# Mutating a minibinder against a gamma-glutamylcyclotransferase family protein

The target was a gamma-glutamylcyclotransferase family protein from Thiomicrorhabdus. Its site combined several loops, a patch of tyrosines and glutamates, and a leucine-rich helix near the C-terminus.

Target sequence: MEKNQYLFVYGSLRKRAARHDLIAAYCEYVSEAYLNGKLFEVAGYPGAIESSQPDDRVLGEVYRIVEREKLLAGLDEYEECSENFPLPHEYIRKKLAIDLADGKRIFSWVYIFNRDTSELMPITNGDYLAFLNLQLVDLAE

Starting 80-residue binder: DILEEIIKEAYEKAKDMDPEEEEQFLKAFAVFLKRVLSYPESGEDPEKFRKKMKKVLKHYPPEAAEFFSEQLERFLEAFN

Modelled complex:
């Protein structure tokens, strides 16, 4: 059997998020998971970066990849980091250590934000879907 | 004014949606409004703003993205 590969998602691709359709046919849900990183509100979509602070966590979901070439080619295009997009890319695809809910650690593909974050609003609990729900409440005003 | 029209049209479009579809549409609407309300103060080039909005809207259902892209053009034409 070929070695399993994984994808970690923390934004619009999550199970209950609007664009989960982009991954659903190509991978299988494993569990919630955490990246040791910081999460930011970019401009109506999230960006995560790696962190050296051990308590920094980004909540996401890990999926086992079934159709690697189709999945990654589509996501590179969606994240605008394929060869069709000019450098520097806003996101880069990296393999990073991800902490699973059961305490295990795996390496997973992650789309990491690749721009300056000093002027961005941090999402301190690392949960983008919770943050997005607060935006809906603000609309009601 | 143009923003009042856009707001009215967004709510009219949302009222026929099922709850799950409506939730995602209104999230897109909230983000759209936040960006357009801040645009006058930004001093940003209209084309750069358009590209940013397109990048935002791709994270939402295609129907919502299409609708708010159309409203963006109406907003930019009226404002500029």
């Amino acid at each position: 059997m070929e070695k399993n590969q994984y994808l970690f998602v923390y934004g619009s691709l999550r199970k209950r998020a609007a664009r989960h359709d982009l991954i659903a046919a190509y991978c299988e849900y494993v569990s919630e998971a955490y990246l040791n990183g910081k999460l930011f509100e970019v401009a109506g979509y999230p960006g995560a970066i790696e962190s050296s602070q051990p308590d920094d966590r980004v909540l996401g979901e890990v999926y086992r990849i079934v159709e690697r070439e189709k999945l990654l080619a589509g996501l590179d295009e969606y994240e605008e980091c394929s060869e069709n997009f000019p450098l520097p890319h806003e996101y880069i695809r990296k393999k990073l250590a991800i902490d699973l809910a059961d305490g295990k650690r795996i390496f997973s593909w992650v789309y990491i934000f690749n721009r300056d974050t000093s002027e961005l609003m941090p999402i301190t609990n690392g949960d983008y879907l919770a943050f997005l729900n607060l935006q809906l409440v603000d609309l009601a005003e | 004014d143009i923003l009042e029209e856009i707001i009215k049209e967004a709510y009219e479009k949302a009222k026929d949606m099922d709850p799950e579809e409506e939730e995602q549409f209104l999230k897109a609407f909230a983000v759209f409004l936040k960006r357009v309300l801040s645009y006058p103060e930004s001093g940003e080039d209209p084309e750069k703003f358009r590209k940013k909005m397109k990048k935002v809207l791709k994270h939402y259902p295609p129907e919502a993205a299409e609708f708010f892209s159309e409203q963006l053009e109406r907003f930019l034409e009226a404002f500029n």

The binder's helix 2 lay against target Leu132, Leu136 and Leu139, while helix 3 met target Tyr45, Tyr78, Glu80 and Glu90. All structures and outcomes here came from prediction, and none was measured. Each trial was compared with the template, the best design up to that point.

## Trial 1: A30T+K58I+P62L

A30T+K58I+P62L ranked far lower than the starting design. No reliable binding arrangement emerged. Binder Lys58 had formed a salt bridge with target Glu80, which isoleucine cannot make. That loss may have mattered, but it was not separated from the mutations at Ala30, beside target Leu139, and Pro62, which had no consistent partner.

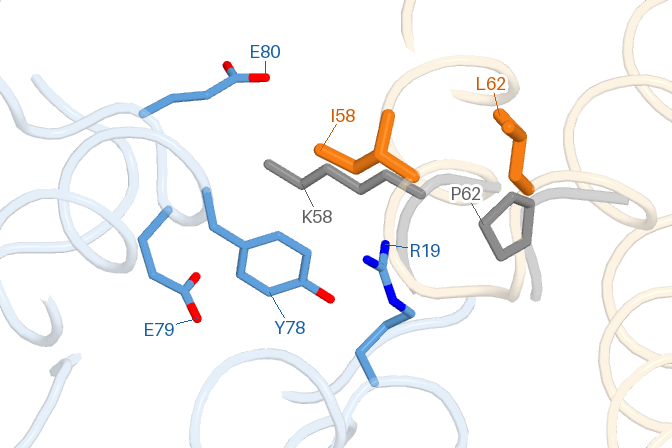
K58I+P62L near target Arg19, Tyr78 and Glu80, with old side chains gray, new ones orange and target residues blue. These views use one predicted model apiece and draw its polar contacts as dashes; only those that persist from model to model count as bonds in the text.

## Trial 2: R35L+V56M

R35L+V56M was far superior by the score and became the template. Leu35 in helix 2 only grazed target Ala43, where arginine had packed. In helix 3, Met56 kept just Gly44 of valine's target partners Ala43, Gly44 and Tyr45, while binder Lys52 settled against Ala43. These sparser contacts did not explain the gain, and neither mutation could be credited alone.

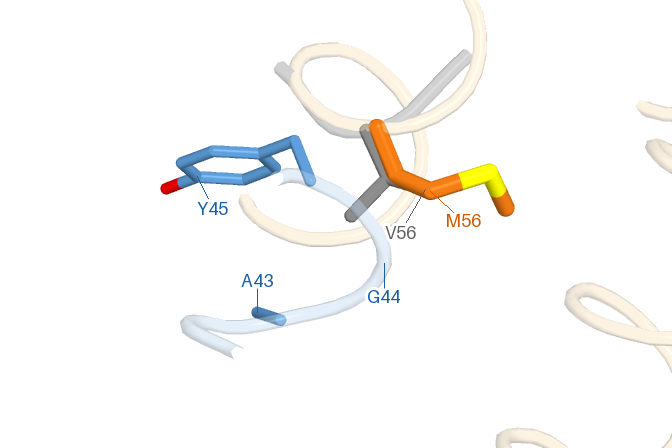
V56M beside target Ala43, Gly44 and Tyr45.

## Trial 3: A30V+L35M

With A30V+L35M, the design ranked lower. Binder Val30 added target Leu136 to alanine's partners, Gln135 and Leu139, while Met35 remained marginal. Binder Leu26 lost target Leu139, and Lys52 lost target Ala43, so the added bulk may have disturbed packing elsewhere.

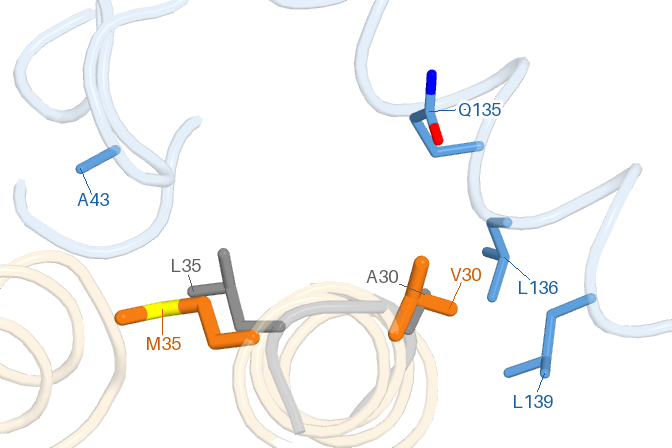
A30V+L35M with target Ala43, Gln135, Leu136 and Leu139.

## Trial 4: F29L+K55M+M56Q

F29L+K55M+M56Q proved far inferior by the score, and the binder could not be placed reliably. Its Lys55 had rested on target Tyr45 and paired with Glu80 and Glu90. Methionine lacks the necessary charge, a plausible cost, although shrinking Phe29 beside target Leu139 or making position 56 polar could also have contributed.

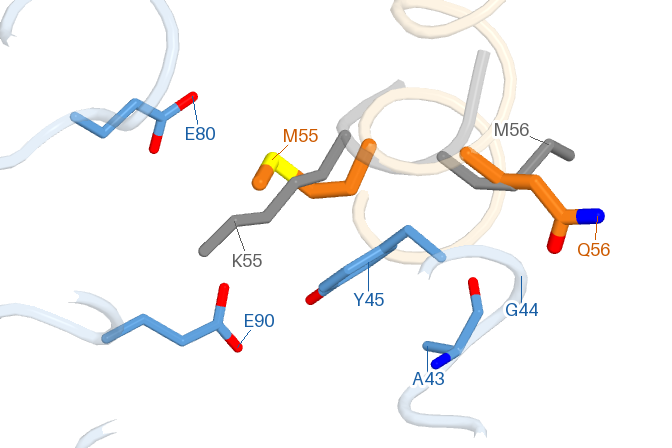
K55M+M56Q near target Gly44, Tyr45, Glu80 and Glu90.

## Trial 5: I7K

I7K ranked higher and was carried forward. Neither residue at this helix 1 position touched the target consistently, so contacts offered no explanation. Lysine may simply have suited the binder's own surface better.

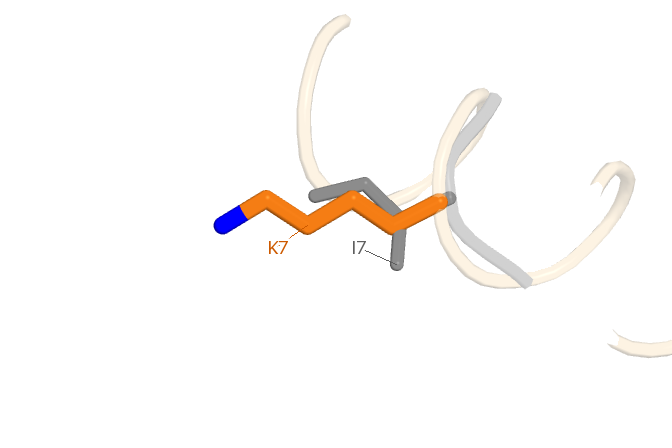
I7K, with no target residue near enough to be drawn.

## Trial 6: E23H+K34R

The helix 2 pair E23H+K34R ranked below the new template. Arg34 gained a salt bridge to target Glu41 and a hydrogen bond to Gln135, while His23, like glutamate, only brushed target Asn133 and Leu136. Binder Leu26 lost its packing on Leu136. Additional polar contacts were thus no guarantee of improvement.

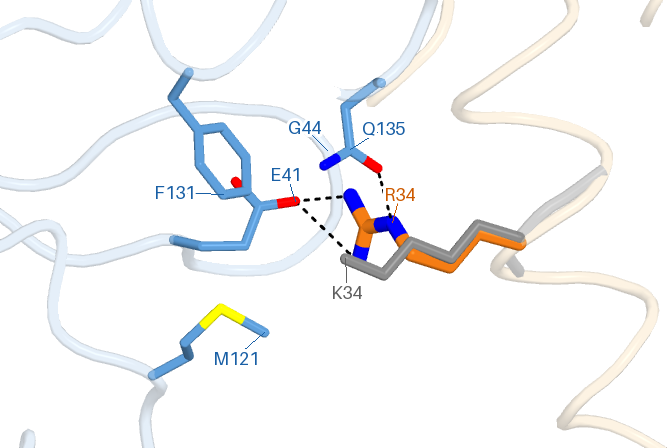
K34R among target Glu41, Met121 and Gln135.

## Trial 7: L33T+M56L

L33T+M56L was inferior by the score. Binder Leu56 reached target Ala43 as well as Gly44, but binder Lys52 lost Ala43. Position 33 stayed at the fringe of target Leu139, so any cost there may have reflected threonine's weaker preference for helices.

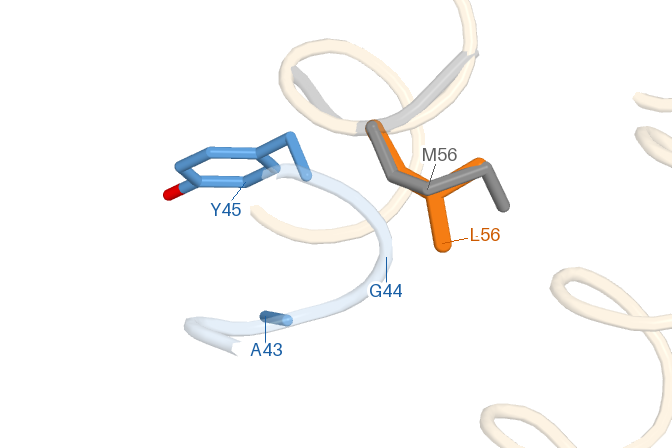
M56L against target Ala43, Gly44 and Tyr45.

## Trial 8: K27Q

K27Q ranked about level with the template and was not adopted. In helix 2, glutamine preserved lysine's packing against target Leu132 and Leu136 and its hydrogen bond to Asn133. The positive charge therefore appeared dispensable here.

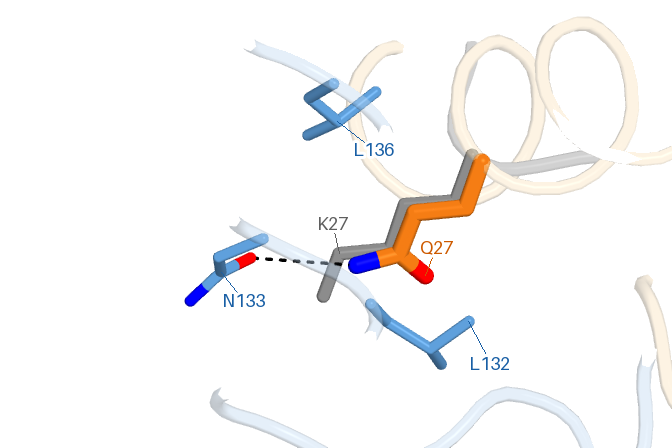
K27Q beside target Leu132, Asn133 and Leu136.

## Trial 9: E20Q+L35Y+H59K

E20Q+L35Y+H59K ranked far lower. In this template, binder His59 lay against target Ser12, Tyr45 and Tyr78. Lysine gave up Ser12 and gained a salt bridge to target Glu79, while neighboring binder Lys58 lost its packing on Tyr78. Tyr35 added hydrogen bonds to target Glu41 and the Gly44 backbone, and position 20 remained outside the interface. Disturbed packing around the target tyrosines was one possible cause.

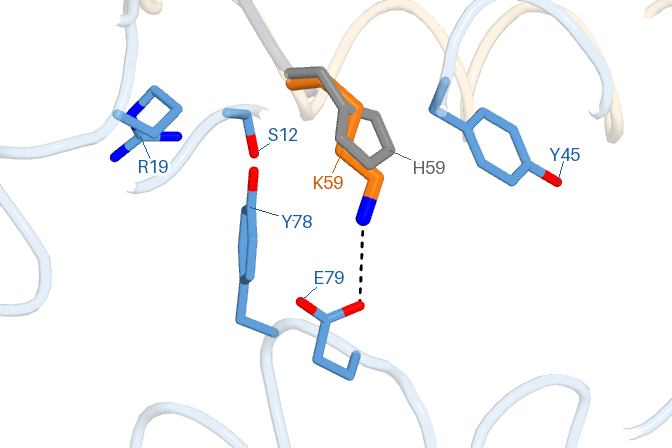
H59K among target Ser12, Tyr45, Tyr78 and Glu79.

## Trial 10: V31I+L35Y

V31I+L35Y left the ranking essentially unchanged, and the template stayed. Binder Ile31 extended valine's contact with target Gly44 to Leu132 and Gln135, and Tyr35 repeated its hydrogen bonds. Helix 2 accommodated the larger pair without evident benefit.

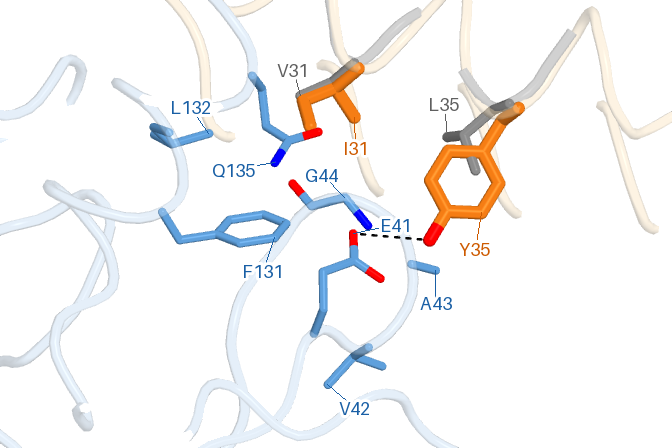
V31I+L35Y with target Glu41, Gly44, Leu132 and Gln135.

## Trial 11: Q24L+H59K

By the score, Q24L+H59K was inferior. Binder Leu24 retained glutamine's contact with target Ala18. Lys59 kept histidine's packing partners and paired with target Glu79, so lost contacts did not explain the decline. A flat ring may have fitted beside the tyrosines better than a flexible, charged chain.

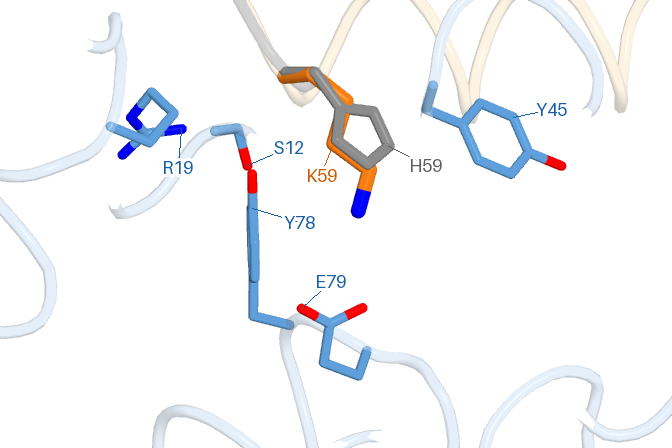
H59K beside target Ser12, Tyr45, Tyr78 and Glu79.

## Trial 12: L35Y

Alone, L35Y ranked about the same as the template and was not kept. Where leucine had skimmed target Ala43, tyrosine packed against Ala43 and Gly44 and hydrogen-bonded to Glu41 and the Gly44 backbone. Its neutrality suggested that the drop in trial 9 involved the accompanying mutations.

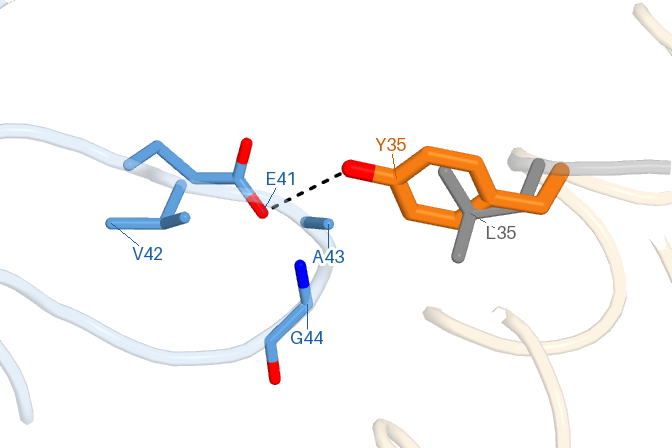
L35Y alongside target Glu41, Val42, Ala43 and Gly44.

## Trial 13: K27Q+L35Y+H59K

K27Q+L35Y+H59K ranked lower. Lys59 again paired with target Glu79, but binder Lys58 lost its packing and hydrogen bond with target Tyr78, and Gln27 made no hydrogen bond to target Asn133. Since K27Q and L35Y had each been neutral alone, H59K was the likeliest liability.

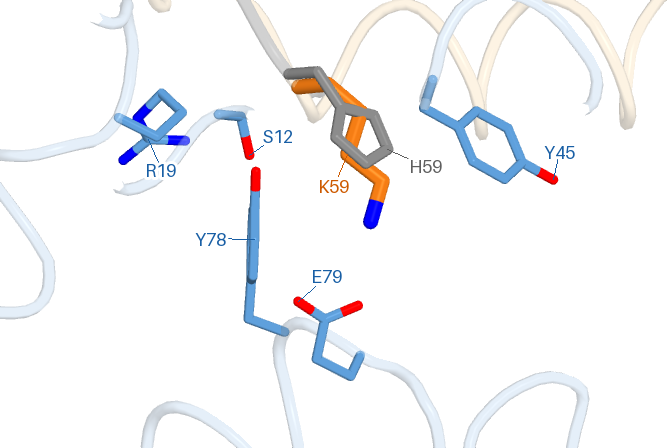
H59K near target Tyr45, Tyr78 and Glu79.

## Trial 14: Q24S+A30D

The Q24S+A30D design was far inferior by the score. The shorter Ser24 scarcely reached target Ala18, and Asp30 kept target Leu139 but lost Gln135. Placing a carboxylate against leucine was probably costly, because it sheds water without gaining a polar partner, though neither mutation was tested alone.

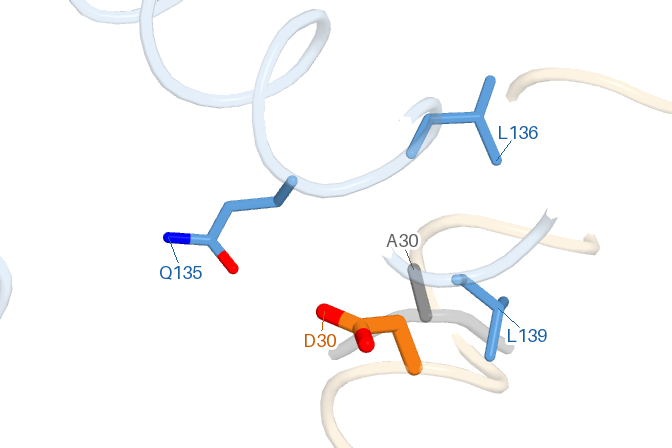
A30D facing target Gln135, Leu136 and Leu139.

## Trial 15: Q24L+Y60Q+P61T

Q24L+Y60Q+P61T ranked higher and became the template. Binder Leu24 covered target Ala17 as well as Ala18, and binder Glu23 gained a salt bridge to target Arg16. In the loop after helix 3, Gln60 made only glancing contacts, as tyrosine had, and Thr61 kept proline's contact with target Ala18. Binder Leu26 lost its packing on the target helix. Leucine plausibly suited the small nonpolar alanines, but Q24L had also appeared in trial 11, and the gain belonged to the combination.

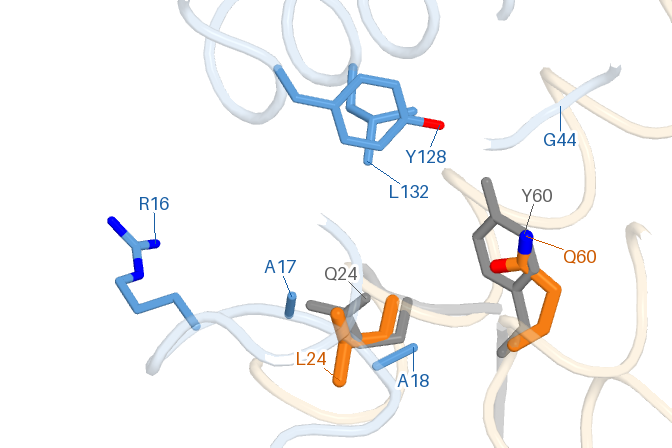
Q24L+Y60Q near target Arg16, Ala17, Ala18 and Gly44.

## Trial 16: K58V+H59Y

Against this template, K58V+H59Y ranked far lower. Binder Val58 still touched target Tyr78 but lost the salt bridge to Glu80 and the hydrogen bonds to Arg19 and Tyr78. Tyr59 exchanged histidine's hydrogen bonds to target Ser12 and Tyr78 for one to Glu79. Dismantling this polar network probably outweighed the packing gained elsewhere.

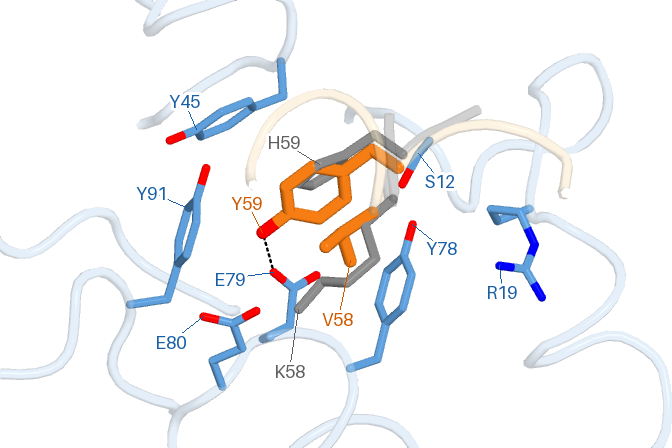
K58V+H59Y among target Ser12, Arg19, Tyr78, Glu79 and Glu80.

## The final design

The best design, from trial 15, carried I7K+Q24L+R35L+V56M+Y60Q+P61T. It ranked far higher than the start, and its interface was predicted with confidence.

Final sequence: DILEEIKKEAYEKAKDMDPEEEELFLKAFAVFLKLVLSYPESGEDPEKFRKKMKKMLKHQTPEAAEFFSEQLERFLEAFN

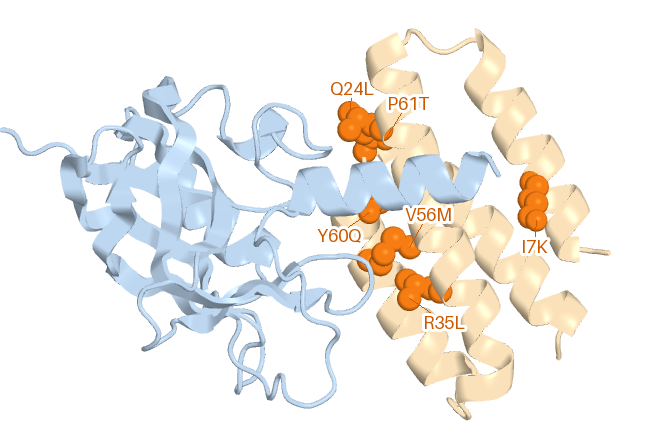
The whole final complex, with the target pale blue, the binder pale orange and side chains that differ from the start as orange spheres.

## What this target wants from a binder

On binder helix 3, the predictions favored Lys55 and Lys58, whose chains lay on target tyrosines while their charges met target glutamates, together with the compact, hydrogen-bonding ring of His59. Every design that replaced one of these ranked lower, although always with other mutations present. Met56 beside target Gly44 was favored jointly with Leu35.

On helix 2, they favored a small Ala30 and an aromatic Phe29 against target Leu139, a nonpolar residue at 31, and lysine or glutamine at 27 to reach target Asn133. Leu24 over the target's alanines was favored together with Gln60 and Thr61, and Lys7 helped away from the interface.

The predictions argued against added bulk or charge at binder position 30, uncharged residues at 55 and 58, and lysine or tyrosine at 59. Designs that gained bonds to target Glu41 or Glu79 never ranked higher.